# Editing a minibinder against a Staphylococcus TetR-type protein

The target is an HTH tetR-type domain-containing protein from Staphylococcus.

Target sequence: MASYQRKTNSTRRHIKEAIVRLLKNYRFDALTINQIIEDAEITRSTFYRYYEDKYDLLEEIENEVIEKINEQRENLLTSVEDIGSIDEQSILSLFNSLQDYAEIIQILLSEHGDSSFEMKLRNEIGKRVKMMESHLSISPVRKAFMLDIQLSILIRTFQFWTDNQTENEEIAKIVRDILLHGMRHTLLSEE

Starting minibinder: SPELEELADEEYRAYQRLFLAPLFNPNPDNPERQAEIQRLEREFDAAYERLRRQRRLDRRRRRQ

The two are predicted to dock like this:
């Protein structure tokens, strides 16, 4: 299987694990290939067999994270008999399915990671959400603003969830109150 | 009023489904998925208009 080949290449995996460890203490911009190969316990020539530079490595990690997110979105969608059964608990189920990636996602979104990563996430998910824009009868300004920020709210909720996983019921309430009720109120003004 | 509360609940549920379902759809070109989303859109539009109609009626009653 293609996904198993990506997962089972132990040298690539060791290199990726090394950079994740290093990013806990160092900004990506400050990392050197020497630090990466020392942590991964490989030679410089071995590193260059797989990657042209550290940016190539980071891009591969980001693409794998996005691929995993999309895989879990599809798994949750296919696990329901009716797409209308999806609710705010489904968002928490998606977050839980991403637990093994929570640390790298947090690092990529942080000051240590990649300032463009949030935009990559928005571009991957946001194109699909923009379908609602054409069917809502609301102010164009409100529509544009709310569709633009809804993905930021989801990303921030995920970040909060990673530090507060025992608080699932409160997080579900926050999602319902802010993301569903608050956005509905703004999008569907009764004036 | 109980009628407004019931209609508001129906509109909220239809909105909720329409808002959430696309977030879980990584393959927007799938025709089955497109048809499901379009059904949710129609359900929301209908619930929204029923609620708006009832709100207008209640405003007229209060003015009388």

Every structure and outcome here is a computational prediction, not a measurement.

## Arginine for Phe24, tyrosine for Phe44

The first trial puts arginine in place of the binder's Phe24 and tyrosine in place of Phe44. Phe24 sits among target Leu76, Leu77, Ile86, Ser90, Ile91 and Leu94, while Phe44, on the binder's second helix, touches target Leu136 and Leu188.

The variant scores below the starting design and has no reliable docked model. Burying a charge among those greasy side chains is probably costly, though the tyrosine may contribute.

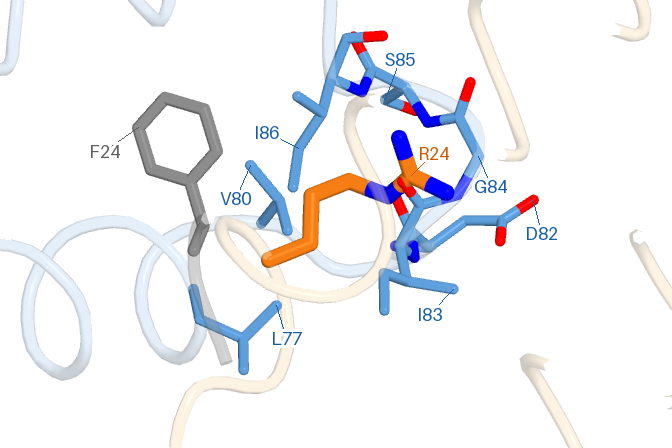
Arginine at binder position 24, overlaid on the earlier pose near target Leu77, Ile83 and Ile86, with the old side chain gray, the new one orange and the target blue. Throughout, dashed lines are the polar contacts of just the one model drawn; some don't hold up in repeat predictions, and the text doesn't count them.

## Tyrosine for Phe24, leucine for Pro26, aspartate for Glu36, lysine for Arg55

Besides Phe24 in its pocket, this trial changes the binder's loop residue Pro26, which rests on target Asn70, Arg73 and Glu74. Glu36 touches target Ile83, and Arg55 lies near the target's like-charged Arg184.

Predicted binding is reduced, and the binder's placement becomes uncertain. A buried hydroxyl or a loop loosened by losing proline could be responsible, but the edits cannot be separated.

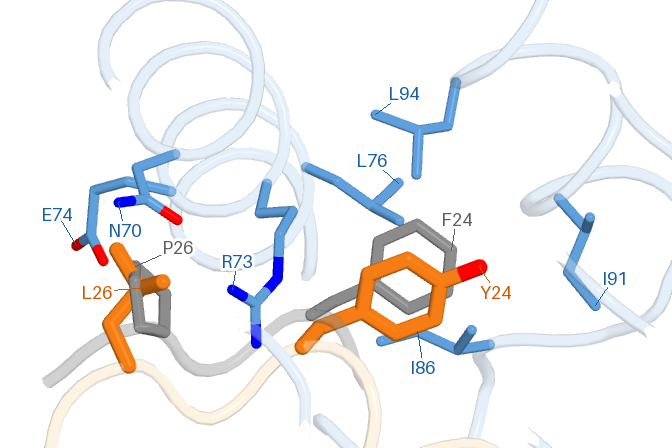
Tyrosine at binder position 24 and leucine at 26, with target Asn70, Arg73, Leu76 and Ile86.

## Isoleucine for Phe24

Here the only edit is isoleucine in place of Phe24, the ring at the end of the binder's first helix.

This is expected to be a weaker binder, with no trustworthy pose. Being hydrophobic is evidently not enough. Isoleucine branches right beside the backbone, which may suit the helix or the pocket poorly.

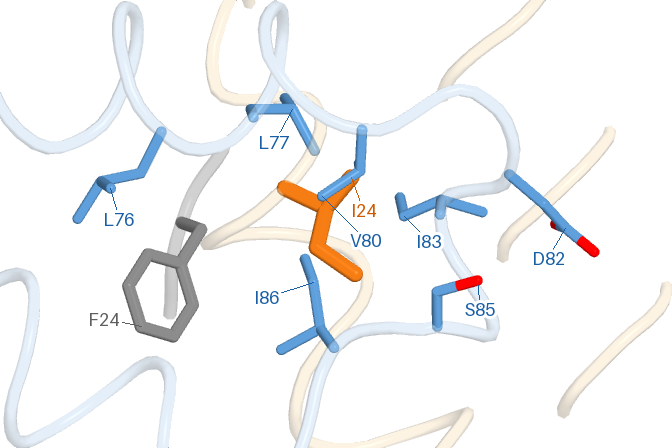
Isoleucine at binder position 24, overlaid on the earlier pose near target Leu76, Leu77 and Ile86.

## Tyrosine for Leu20, lysine for Pro28, methionine for Glu36, asparagine for Arg39

The binder's Leu20 nestles among target Ile86, Asp87, Ile91 and Leu180. Pro28 touches target Arg128, Glu36 touches target Ile83, and Arg39 forms a salt bridge with target Asp82.

The modelled interface deteriorates and no clear pose emerges. Tyrosine may be too bulky for the leucine's niche, and the new lysine may repel target Arg128, but neither is tested alone.

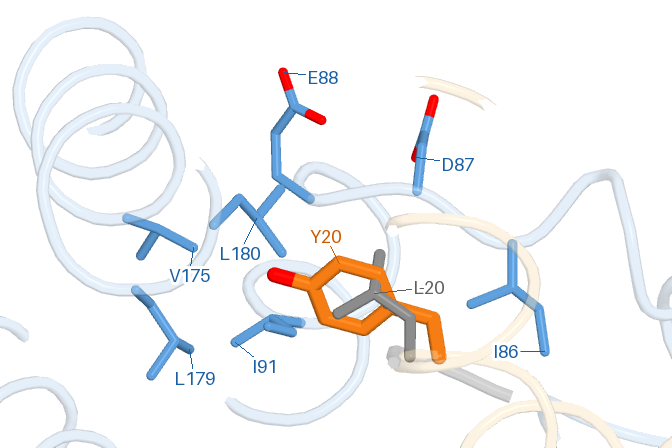
Tyrosine at binder position 20, overlaid on the earlier pose near target Ile86, Ile91 and Leu180.

## Aspartate for Asn25

Next comes aspartate in place of Asn25, a binder loop residue that touches target Leu77 and hydrogen-bonds through its backbone to target Arg128.

Predicted binding is improved, and this becomes the current lead. Asp25 lies against target Arg128, and its backbone now bonds to target Arg73. The binder's Pro22 gains contact with target Met132, and Pro28 with target Lys127. A negative charge plausibly suits this basic patch, at almost no change in size.

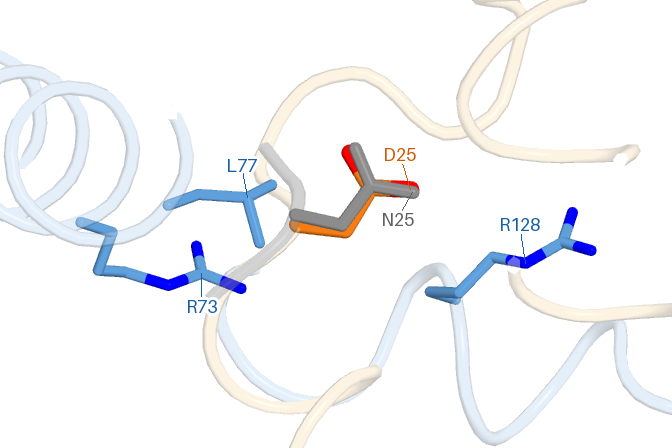
Aspartate at binder position 25 with target Arg73, Leu77 and Arg128.

## Tyrosine for Leu23

This trial puts tyrosine in place of Leu23. The binder's backbone here bonds to target Arg73, and in the starting model the side chain touches target Leu154.

The result is a much poorer predicted binder than the current lead, and cannot be placed with confidence. The site probably lacks room for a large ring with a polar tip.

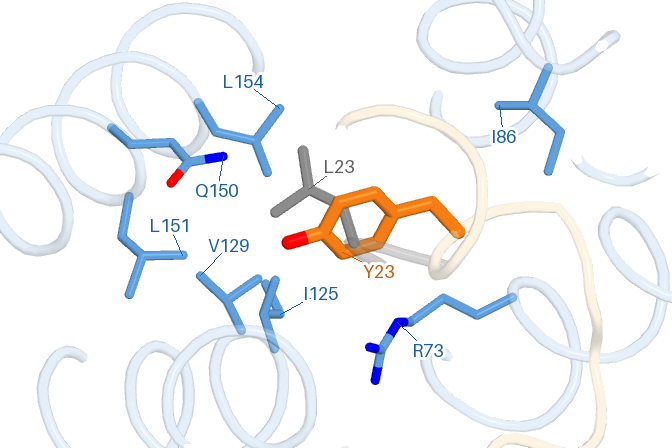
Tyrosine at binder position 23, overlaid on the earlier pose near target Arg73, Val129 and Leu154.

## Tryptophan for Asp25

Now the binder carries tryptophan in place of Asp25, the residue between target Arg73 and Arg128.

It scores below the current lead, without a dependable pose. Both asparagine and aspartate fit here, so the loop seems to prefer a small polar side chain.

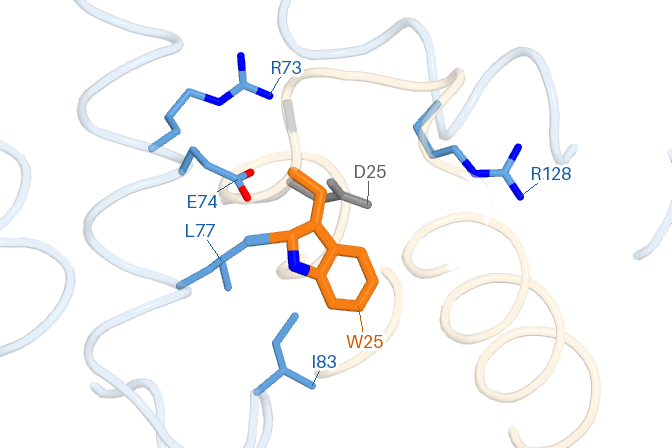
Tryptophan at binder position 25 with target Arg73, Leu77 and Arg128.

## Leucine for Pro22

The edit is leucine in place of Pro22, which sits late in the binder's first helix against target Arg128 and Met132.

The modelled interface improves, making this the current lead. Leu22 keeps both neighbours and adds target Val129, which the binder's Phe19 now reaches too. Binder Tyr15 gains a hydrogen bond to target Gln150, and Asp9 takes over from Glu11 in pairing with target Arg184. Leucine likely fills the hydrophobic patch better, and it restores a backbone NH to the helix.

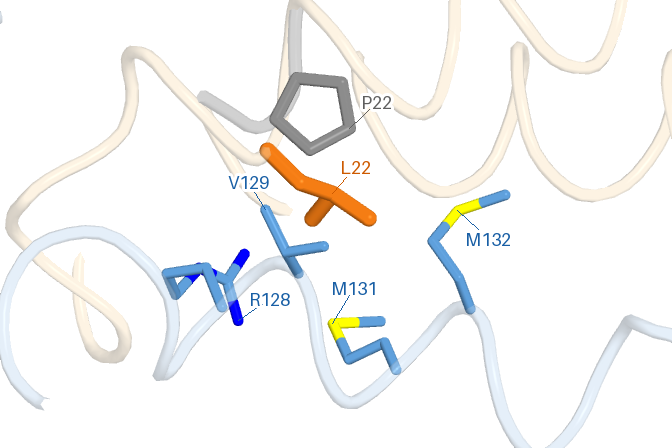
Leucine at binder position 22 with target Arg128, Val129, Met131 and Met132.

## Alanine for Leu18, arginine for Leu20, alanine for Pro28, lysine for Glu36

The binder's Leu18 covers target Met132, and Leu20 occupies its niche by target Ile86, Ile91 and Leu180. Pro28 and Glu36 touch target Arg128 and Ile83, respectively.

Predicted binding is sharply reduced, and the docking is unresolved. A charge in the Leu20 niche is the leading suspect, although trimming Leu18 also removes hydrophobic surface.

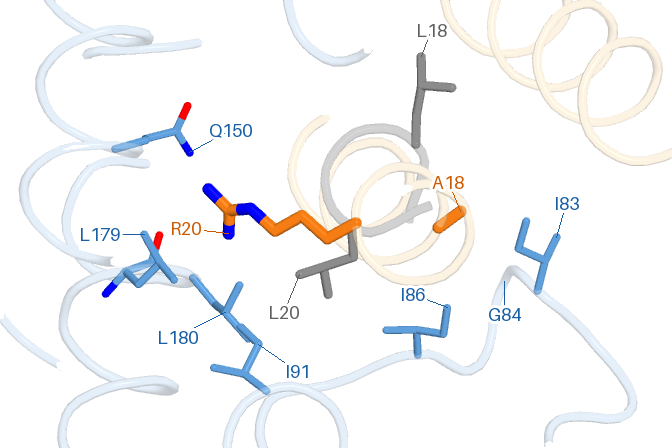
Arginine at binder position 20 and alanine at 18, overlaid on the earlier pose near target Ile86, Ile91 and Leu180.

## Alanine for Leu7, lysine for Leu22, asparagine for Asp25, valine for Phe44

Binder Leu7 makes no lasting contact, while Leu22 lies on target Arg128, Val129 and Met132. In the current lead, Asp25 forms a salt bridge with target Arg128, and Phe44 touches target Leu136 and Leu188.

This variant scores far below the current lead and yields no convincing complex. Adding a positive charge beside target Arg128 while removing its acidic partner looks unfavorable, and shrinking Phe44 may add to the cost.

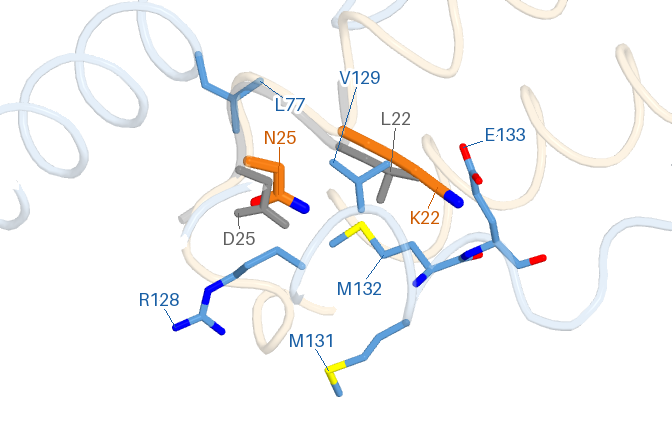
Lysine at binder position 22 and asparagine at 25, with target Arg128, Val129 and Met132.

## Phenylalanine for Tyr12

The binder gets phenylalanine in place of Tyr12, which lies against target Leu180, His181 and Arg184 and hydrogen-bonds to the Leu180 backbone.

Predicted binding is essentially unchanged, so the edit is not kept. Phe12 loses the hydrogen bond but retains the packing, suggesting that the ring matters more than the hydroxyl.

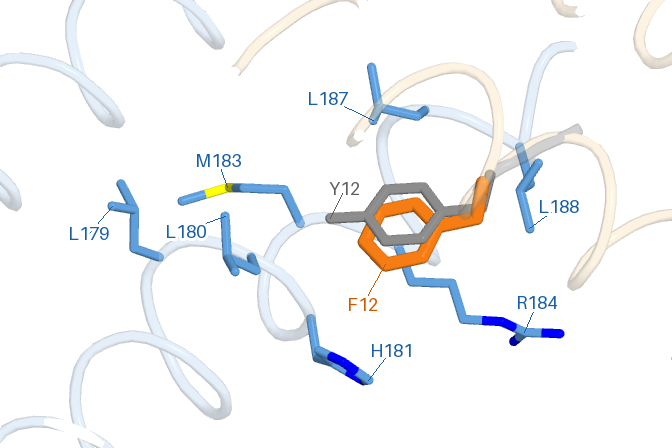
Phenylalanine at binder position 12 with target Leu180, His181 and Arg184.

## Tryptophan for Tyr12, arginine for Gln16, phenylalanine for Arg17, arginine for Ala21

These edits all fall on the binder's first helix. Tyr12 and Gln16 both bond to the backbone of target Leu180, Arg17 touches target Gly84, and Ala21 faces target Ile83.

The design is expected to be a much weaker binder, and its position on the target is unclear. Larger side chains may crowd this close-fitting helix, but no single edit can be blamed.

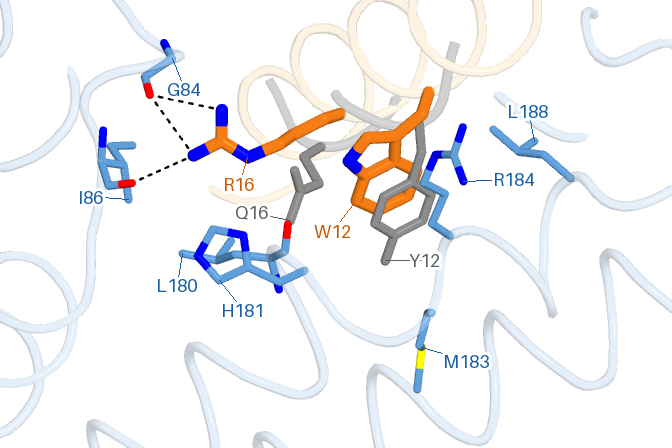
Tryptophan at binder position 12 and arginine at 16, with target Leu180, His181 and Arg184.

## Glutamate for Ala8, tyrosine for Glu11

Early in the binder's first helix, Ala8 only grazes target Arg184, and Glu11 rests on target Leu188.

The pair gives a better predicted binder and is carried forward. Glu8 now contacts target Leu188, Tyr11 covers target Leu187 and Leu188, and binder Phe19 gains target Met132. An aromatic ring plausibly suits those leucines better than a carboxylate, though the credit may be shared.

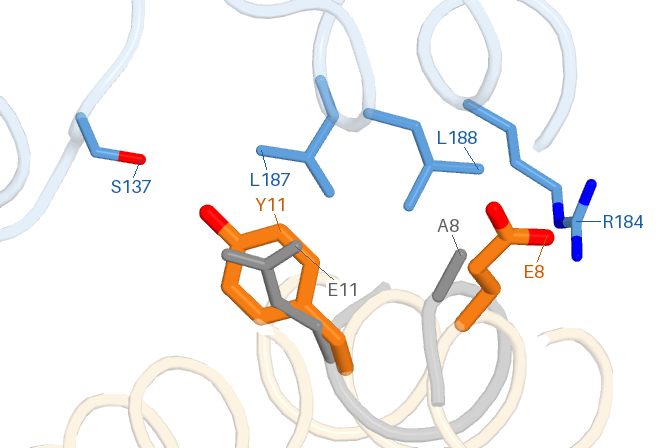
Tyrosine at binder position 11 and glutamate at 8, with target Arg184, Leu187 and Leu188.

## Glutamine for Glu36

This trial puts glutamine in place of Glu36, where the binder's second helix meets target Ile83.

It scores about level with the current lead, which stays. Gln36 keeps the contact and adds a hydrogen bond to that residue's backbone, perhaps one too exposed to count for much.

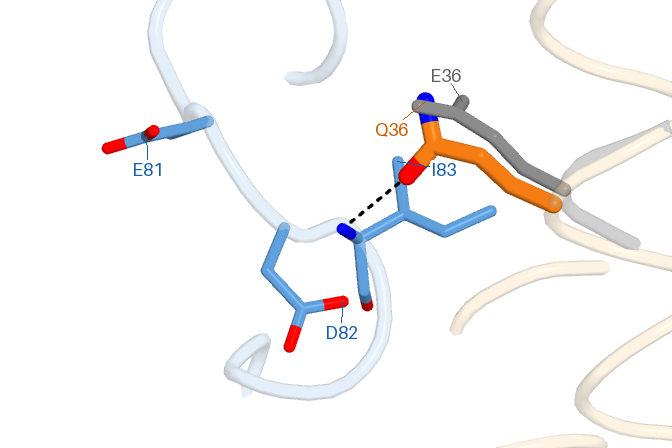
Glutamine at binder position 36 with target Glu81, Asp82 and Ile83.

## Tryptophan for Glu8, tyrosine for Phe19, Glu36 and Leu40

The binder's Phe19 sits centrally among target Val129, Met132, Gln150 and Leu180. Glu8 touches target Leu188, Glu36 touches target Ile83, and Leu40 touches target Ile83 and Gly84.

The modelled interface deteriorates badly. Trp8 and Tyr36 keep their partners and Tyr40 bonds to target Asp82, but Tyr19 loses target Met132 and Leu180. Binder Leu20 also lets go of target Asp87 and Ile91, and the Arg39 salt bridge disappears. The hydroxyl at 19 may unseat the helix, though the other rings could also push it away.

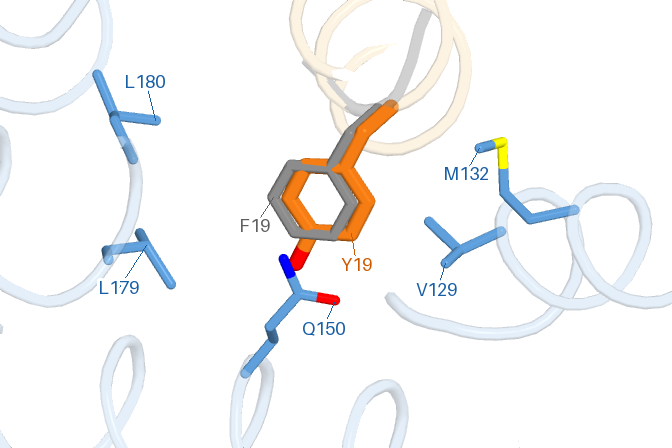
Tyrosine at binder position 19 with target Val129, Met132, Gln150 and Leu180.

## Lysine for Arg39

Here the edit is lysine in place of Arg39, the binder's salt-bridge partner for target Asp82.

Predicted binding barely moves, and arginine is retained. Lys39 has no persistent contact with the target, so the bridge probably contributes little.

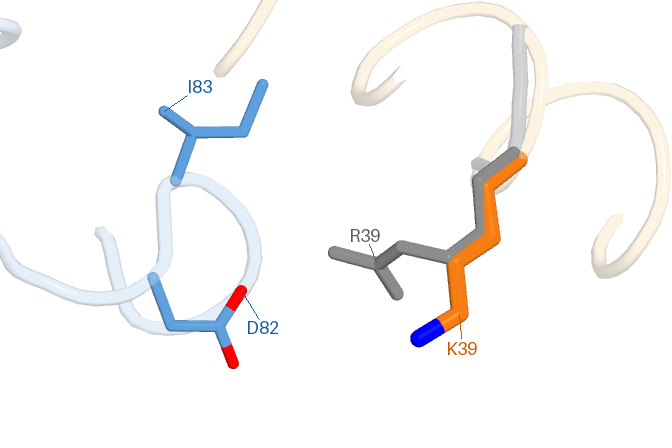
Lysine at binder position 39 with target Asp82 and Ile83.

## Phenylalanine for Tyr12, leucine for Phe24, isoleucine for Arg33, glutamine for Glu36

Binder Tyr12 lies by target Leu180, His181 and Arg184, Phe24 fills its pocket, and Glu36 touches target Ile83. Arg33 pairs with target Glu74 and leans on target Leu77.

The combination scores above the current lead and replaces it. Phe12 keeps its packing, and Gln36 bonds to the backbone of target Glu81 and Ile83. Leu24 holds target Leu76, Leu77 and Ile86 but no longer reaches Ser90, Ile91 or Leu94. Ile33 gives up the salt bridge and stays on target Leu77.

The edits at 12 and 36 were each neutral alone, which points to Leu24, Ile33 or a joint effect. Leucine may fit where isoleucine did not because it branches farther from the backbone, although the surrounding design also differs. The contacts alone do not explain the gain.

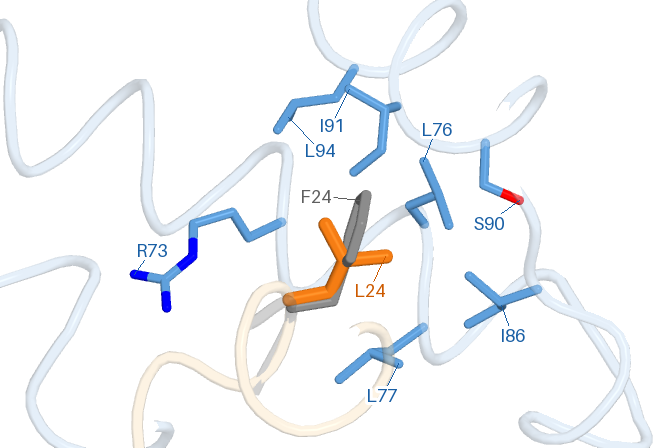
Leucine at binder position 24 with target Leu76, Leu77 and Ile86.

## The resulting design

That last variant is the best overall. It is expected to be a much stronger binder than the start, and its interface is modelled with confidence. It carries Glu8, Tyr11, Phe12, Leu22, Leu24, Asp25, Ile33 and Gln36.

Final sequence: SPELEELEDEYFRAYQRLFLALLLDPNPDNPEIQAQIQRLEREFDAAYERLRRQRRLDRRRRRQ

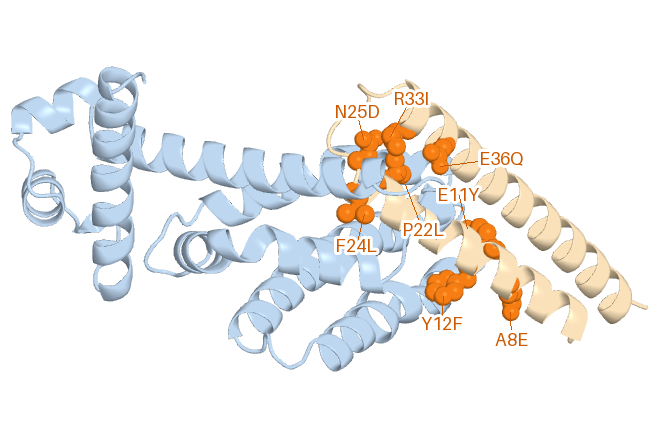
The final complex, with the target pale blue, the binder pale orange and side chains that differ from the start as orange spheres.

## What this target wants from a binder

The predictions favor a hydrophobic core on the binder's first helix: phenylalanine at 19, leucines at 20, 22 and 23, and leucine or phenylalanine at 24. Together these cover target Leu76, Leu77, Ile86, Ile91, Val129, Met132, Leu154 and Leu180.

Around that core, they favor aspartate at binder position 25 beside target Arg128, phenylalanine or tyrosine at 12, and Tyr11 with Glu8 over target Leu187 and Leu188. Polar contacts from binder positions 36 and 39 appear to matter less.

They disfavor tyrosine at 23, isoleucine at 24 and tryptophan at 25, each tested alone. Combined edits suggest, less firmly, avoiding positive charges at 20, 22 and 24 and tyrosine at 19, 20 and 24.